# Side-chain recognition between a minibinder and a Chloroflexota protein

The binder covered a mostly helical surface of its target, a pyridoxamine 5'-phosphate oxidase N-terminal domain-containing protein from Chloroflexota. There, a leucine, an isoleucine and a proline formed a nonpolar patch among charged and polar side chains. All structures and outcomes described here were computed, and none was confirmed by experiment.

Target sequence: MVASIKQYVEIFRLCPVAHLATADQDAIPHVIPVCCVSDGNAIFSVLDQKPKTVKLTNLKRVKNILCNPKVSLVIDHYDNDWQKLWYLLVMGNASVIETGPTHSKAIDLLHIKYPQYNNMDIDNNPIIEINPTRIVSWGIP

Starting binder, 73 residues: GGIVYTKQDEDNFLEFMNLLRDAVINPKSETRKAALRNLLSRVDTDILYGYAKAQHGAKLADRLKMLVDRLLN

The two are predicted to dock like this:
């Protein structure tokens, strides 16, 4: 099943953090905050931190995606006025891309959204690409 | 010291970043490239890139120039 996130591109432009959920073959969950962007078709996050002695493909989220591509990502807004709460939940299939036109576009979009990346060496790092299969929105104005 | 930037300079930069993002998303769209060209023809690009450098550093300003060149030339 394919789902479109085109109507939510502004959320991906404005919201700085998402939470990415992955799981291994035994369904053991792993959840972390990520920086991410979208082109309206897919969601992209770059592997931007590592111990210098560890390859980026050894990161838990990468190991999980390689054996189980099913992922979820949530962006949310909390406010003490609970009438203003919202979230966007995206379920999808993830892959790791390391080169090519899609990789280059994702890197460019990340540099545009996060000026902080311009002081880091991310241009050759792997990108997690998430292709949405189901979207749940709640409270979005 | 240095250049004092106006609210219009900030607004131009924000519009530029939005148009640049849109063109990067679909680099074959002539409509999006034309919108970016139109903005660049209406603003002082030395001020635009100077604002980027002042707010975010030289590396961002240089990357923005590279992206514009790749998309429009």
């Amino acid at each position: 099943m394919v789902a479109s996130i085109k109507q939510y591109v502004e959320i991906f432009r404005l919201c700085p953090v998402a939470h990415l959920a992955t799981a291994d073959q035994d369904a053991i969950p792993h959840v972390i905050p990520v920086c991410c962007v979208s082109d309206g078709n897919a969601i992209f996050s770059v592997l931007d931190q590592k111990p210098k002695t560890v390859k980026l493909t050894n990161l838990k989220r990468v190991k999980n995606i390689l054996c189980n591509p099913k992922v979820s990502l949530v962006i949310d807004h909390y406010d003490n006025d609970w009438q203003k709460l919202w979230y966007l939940l995206v379920m999808g299939n993830a892959s790791v891309i390391e080169t090519g036109p899609t990789h280059s576009k994702a890197i460019d979009l990340l540099h545009i959204k996060y000026p902080q990346y311009n002081n880091m060496d991310i241009d050759n790092n792997p990108i997690i690409e998430i292709n949405p299969t189901r979207i749940v929105s709640w409270g979005i104005p | 010291g240095g250049i004092v930037y106006t609210k219009q300079d900030e607004d131009n930069f924000l519009e530029f970043m939005n148009l640049l993002r849109d063109a990067v998303i679909n680099p074959k769209s002539e409509t999006r490239k034309a919108a970016l060209r139109n903005l660049l023809s209406r603003v002082d690009t030395d001020i635009l890139y100077g604002y980027a450098k002042a707010q975010h550093g030289a590396k961002l300003a240089d990357r923005l120039k590279m992206l514009v060149d790749r998309l429009l030339n």

Binder helix 1 faced target R13, D39, L109 and I112, while helix 3 reached P115 and helix 4 ran past D108, H111, I112, N118 and D123. Each trial made one substitution in the current lead, the best design up to that point, and was judged against it.

## Trial 1: R21A

Binder R21, in helix 1, formed a salt bridge with target E10 but also lay against the positively charged R13. R21A was predicted to boost binding and became the current lead.

The alanine only grazed target R13, L109 and I112. Binder D22 now paired with R13, while N18 lost its hydrogen bond to that arginine and V24 lost contact with I112. Exchanging repulsion for attraction at R13 probably outweighed the losses.

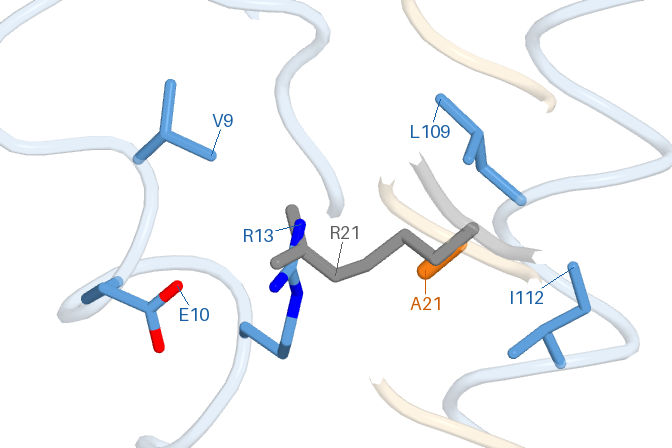
R21A near target E10, R13, L109 and I112, with the old side chain gray, the new one orange and target residues blue. Here and below, any dashes link polar atoms that lie close in one sampled model; a bond that most other predictions lack is treated as absent in the text.

## Trial 2: L60Y

In helix 4, binder L60 rested against target P115 and N118. With L60Y, the design was predicted to bind more tightly, and the substitution was kept.

Tyrosine retained both contacts, reached target I112 and hydrogen-bonded to its backbone. Binder R63 also settled against N118. The broad ring may have covered this surface more fully than leucine could.

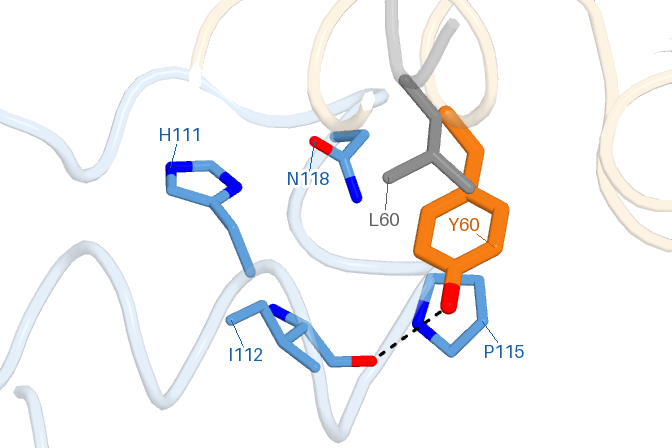
L60Y beside target H111, I112, P115 and N118.

## Trial 3: I25M

I25M replaced a helix 1 isoleucine that touched target D39 and L109. The variant underperformed in silico and was set aside.

Methionine kept those partners and added target V9, and binder V24 regained I112, so the contacts alone did not explain the result. One possibility was the greater cost of immobilizing a flexible, unbranched chain.

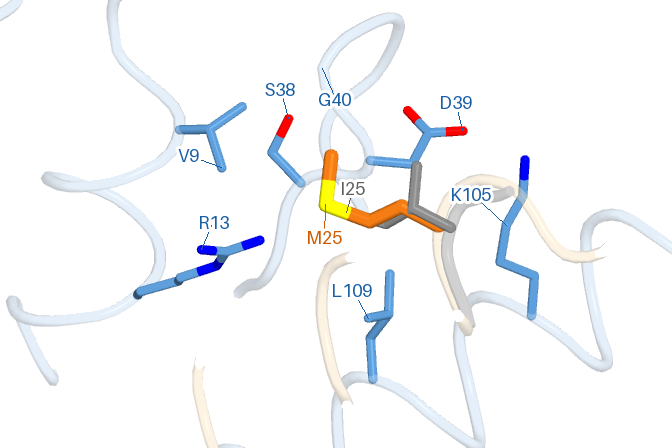
I25M among target V9, D39, K105 and L109.

## Trial 4: R63Q

Binder R63, in helix 4, lay against target H111 and N118, hydrogen-bonded to both, and formed a salt bridge with D123. R63Q was computed to be unfavorable, and arginine stayed.

Glutamine still touched H111 and N118 but made none of those polar bonds. Being shorter and neutral, it was presumably less able to engage the acidic edge of the site.

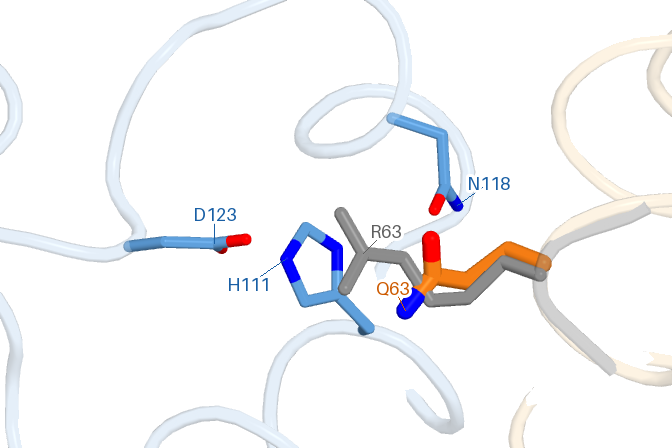
R63Q with target H111, N118 and D123.

## Trial 5: R63A

R63A reduced the same arginine, the partner of target H111, N118 and D123, to a methyl side chain. This was predicted to diminish binding and was not adopted.

Alanine scarcely reached N118. Binder L64 gained contact with target I112, but Y60 no longer leaned on that residue and K59 parted from N118. Losing both the reach and the polar bonds of arginine was the likely cost.

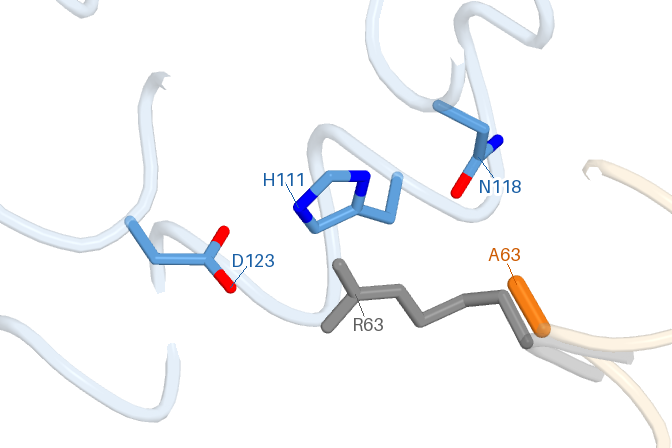
R63A facing target H111, N118 and D123.

## Trial 6: L67G

Binder L67, in helix 4, sat against target D108 and I112. The L67G variant was predicted to bind far more weakly and was dropped.

Glycine made no lasting contact. Although binder R63 gained a salt bridge with D108, it lost its hydrogen bond to N118, and the packing of K59 on N118 and Y60 on I112 disappeared. Glycine probably left a gap in the interface and may also have loosened the helix.

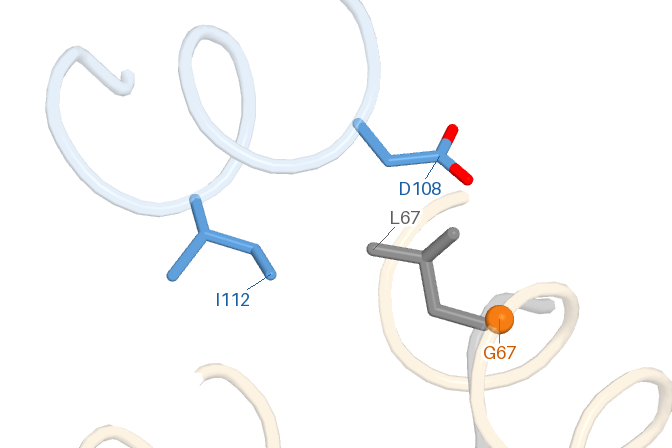
L67G opposite target D108 and I112.

## Trial 7: L67M

L67M exchanged the leucine covering target D108 and I112 for methionine. Predicted binding was about the same, so leucine remained.

Methionine held both contacts, though binder R63 no longer packed against N118. Taken with the glycine result, this suggested a need for nonpolar bulk, with some freedom of shape.

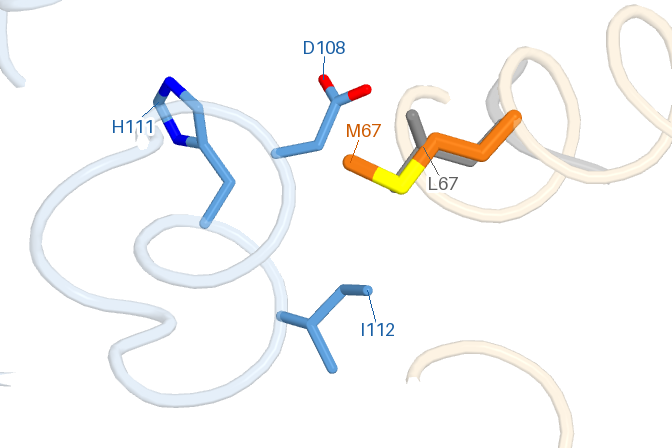
L67M beside target D108, H111 and I112.

## Trial 8: M17K

In the current lead, M17 of helix 1 only brushed target I112. M17K outperformed that design in silico and was carried forward with R21A+L60Y.

Lysine lay against I112, as did binder L64, while R63 lost its hydrogen bond to N118. No new salt bridge appeared. The methylene groups of lysine can serve as a nonpolar surface, so better enclosure of I112 was a plausible explanation.

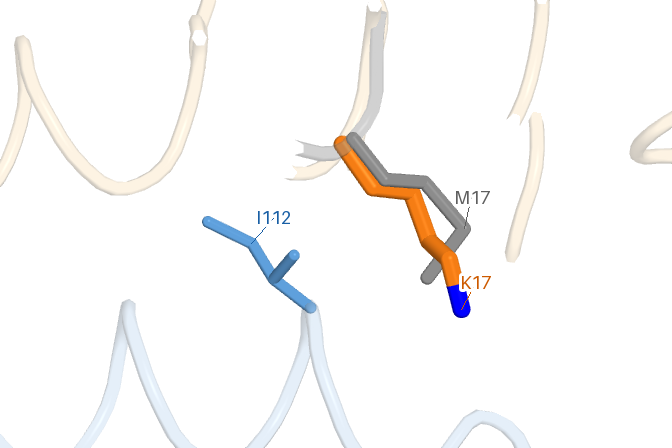
M17K next to target I112.

## Trial 9: H56Y

Binder H56, in helix 3, leaned on target P115. H56Y was computed to be roughly neutral and was not retained.

Tyrosine made the same contact and added none. Either ring apparently offered the proline an adequate face.

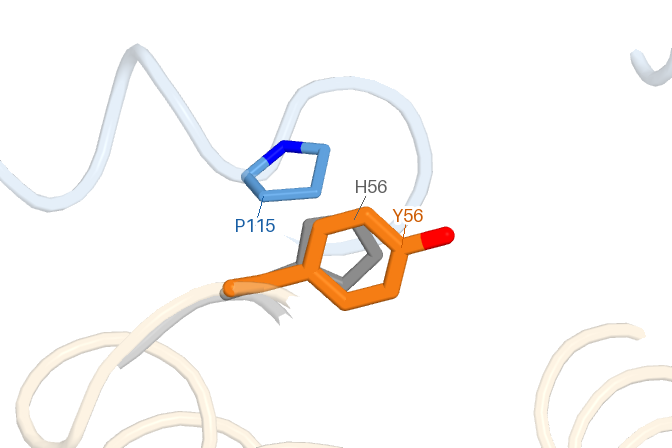
H56Y alongside target P115.

## Trial 10: Y60F

Y60F removed the hydroxyl from the binder tyrosine that touched target I112, P115 and N118 and hydrogen-bonded to the I112 backbone. It was expected neither to help nor to hurt appreciably, and tyrosine stayed.

Phenylalanine lost the hydrogen bond but kept all three packing partners. The earlier advantage over leucine therefore seemed to come mainly from the aromatic ring.

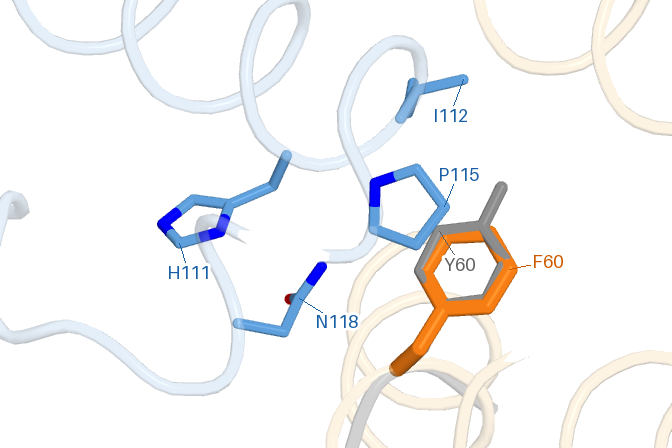
Y60F with target H111, I112, P115 and N118.

## Trial 11: N18W

Binder N18, in helix 1, made only glancing contact with target R13. N18W performed much like the current lead in silico and did not replace it.

Tryptophan spread across target E10 and R13. Covering these flexible, charged side chains may have gained little over leaving them in water.

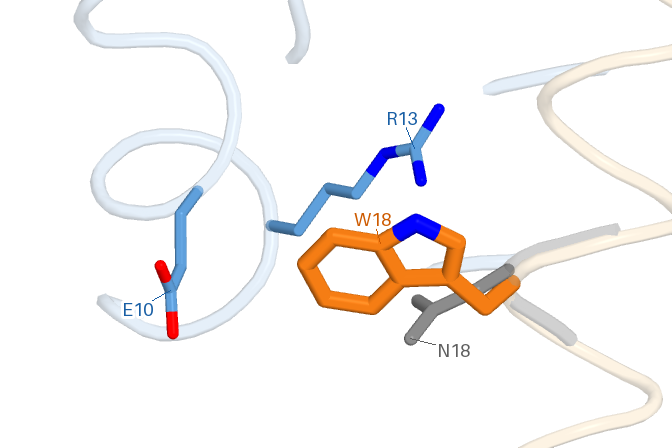
N18W near target E10 and R13.

## Trial 12: R63Y

At this stage, binder R63 touched target H111 and N118, hydrogen-bonded to H111 and paired with D123. R63Y left predicted binding essentially unchanged, and arginine was retained.

Tyrosine lay against H111 and hydrogen-bonded to target D108, with no salt bridge. Unlike glutamine and alanine, which were tried before M17K, it reached an aspartate, and that alternative link perhaps compensated.

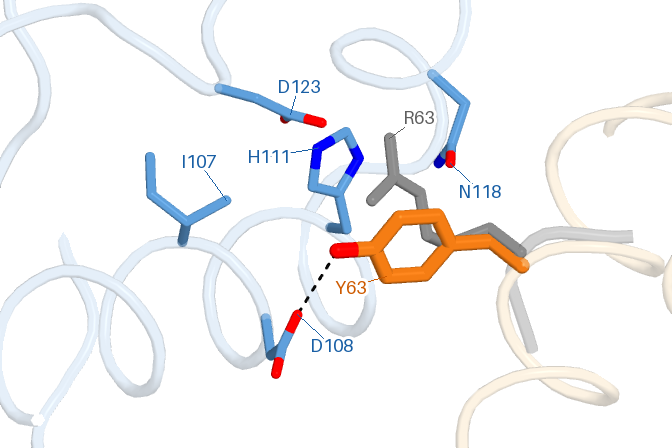
R63Y among target D108, H111, N118 and D123.

## Trial 13: R70E

R70E reversed the charge of a helix 4 residue that formed a salt bridge with target D108. The computed effect was negligible, and the current lead stood.

Glutamate found no stable partner on the target. The original pair probably contributed little, as is common when water competes for both charges.

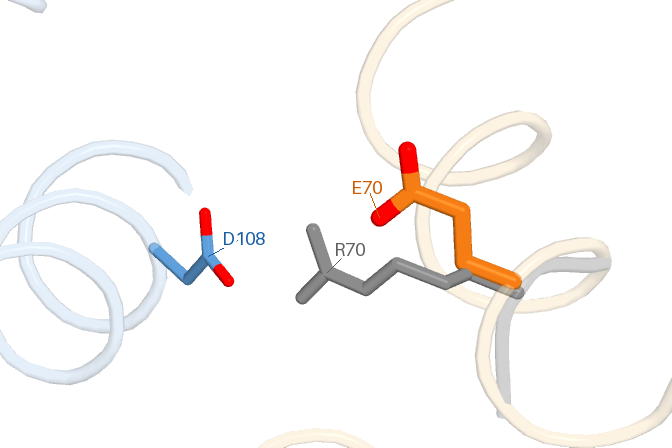
R70E opposite target D108.

## Trial 14: V24W

Binder V24, in helix 1, rested on target L109. V24W was expected to hurt binding severely and was rejected.

Tryptophan touched target D108, L109 and I112 and hydrogen-bonded to D108. Binder N18 gained contact with R13, and R63 regained its hydrogen bond to N118, while K59 lost contact with N118. These mostly added contacts did not account for the large penalty, but the bulky indole may have strained the fit between the helices.

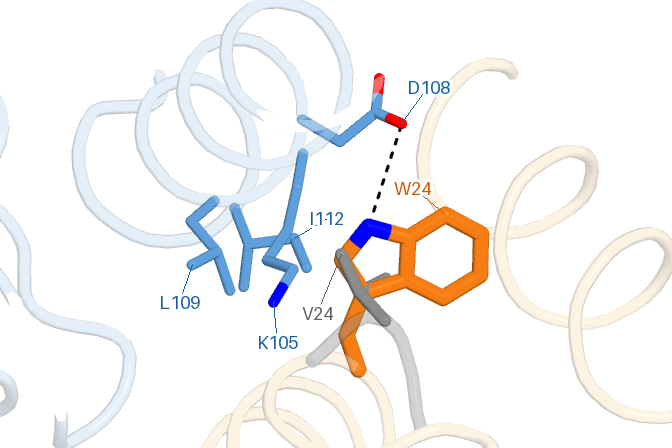
V24W amid target K105, D108, L109 and I112.

## Trial 15: D22N

D22N neutralized the helix 1 aspartate paired with target R13. The variant was predicted to bind about as tightly as the current lead, which kept its aspartate.

Asparagine replaced the salt bridge with a hydrogen bond, suggesting that a neutral polar partner for R13 was sufficient.

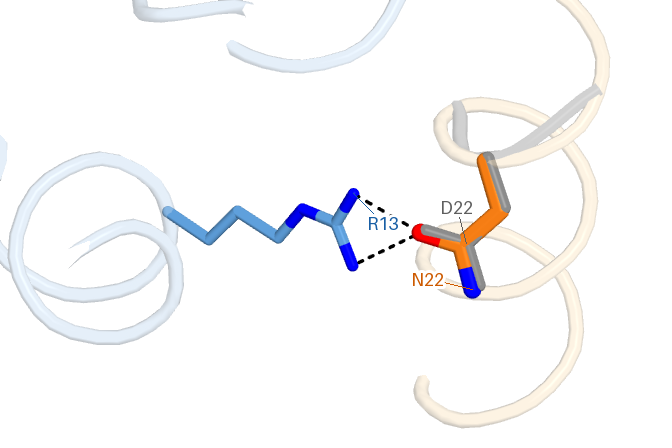
D22N beside target R13.

## Trial 16: I25V

I25V trimmed one carbon from the binder isoleucine touching target D39 and L109. The two designs were nearly level in silico, and isoleucine remained.

Valine preserved both contacts. It shares the branched beta carbon that methionine lacks, so a compact shape seemed to matter more here than length.

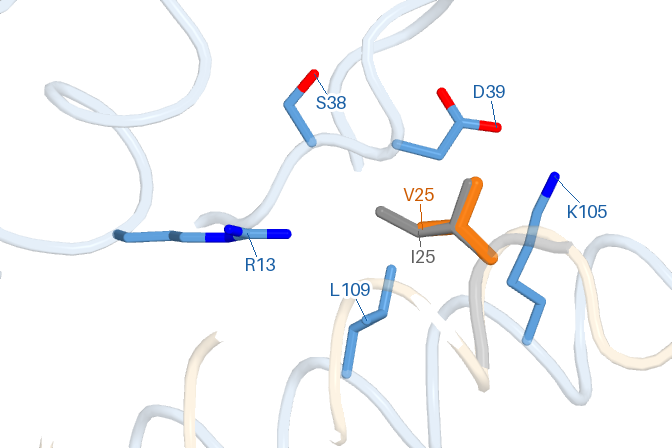
I25V near target S38, D39, K105 and L109.

## Trial 17: A23V

Binder A23, in helix 1, had no persistent contact with the target. A23V made little difference to predicted binding and was left out.

Valine also stayed clear of the target, presumably because this position lay outside the binding face.

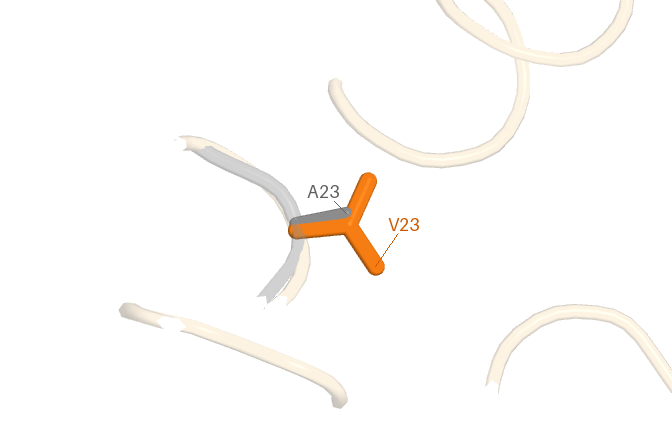
A23V, with no target residue close enough to be drawn.

## The final design and the target's preferences

The best design was the trial 8 variant, R21A+L60Y+M17K. It was predicted to bind far more tightly than the starting binder, and its interface was modelled with confidence.

Final sequence: GGIVYTKQDEDNFLEFKNLLADAVINPKSETRKAALRNLLSRVDTDILYGYAKAQHGAKYADRLKMLVDRLLN

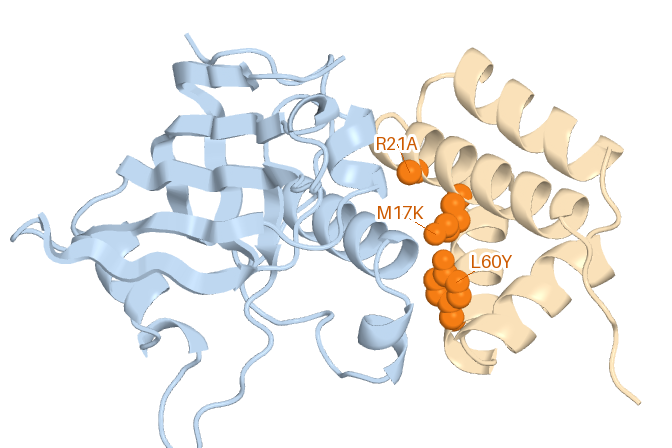
The final complex, with the target pale blue, the binder pale orange and the side chains changed by R21A+L60Y+M17K as orange spheres.

The predictions favored a binder that surrounded target I112 with K17, L20, Y60, L64 and L67. Within that group, position 60 called for an aromatic ring, position 67 for leucine or methionine, and position 17 for lysine over methionine. Against target L109, compact branched residues were preferred: valine at binder position 24, and isoleucine or valine at 25.

At the polar edges, the predictions favored a small residue at binder position 21 and, at 63, arginine or tyrosine, each able to touch target H111 and reach an aspartate. Binder positions 18, 22, 23, 56 and 70 tolerated the one alternative tried at each. The choices to avoid were arginine at 21 beside target R13, tryptophan at 24, methionine at 25, glutamine or alanine at 63, and glycine at 67.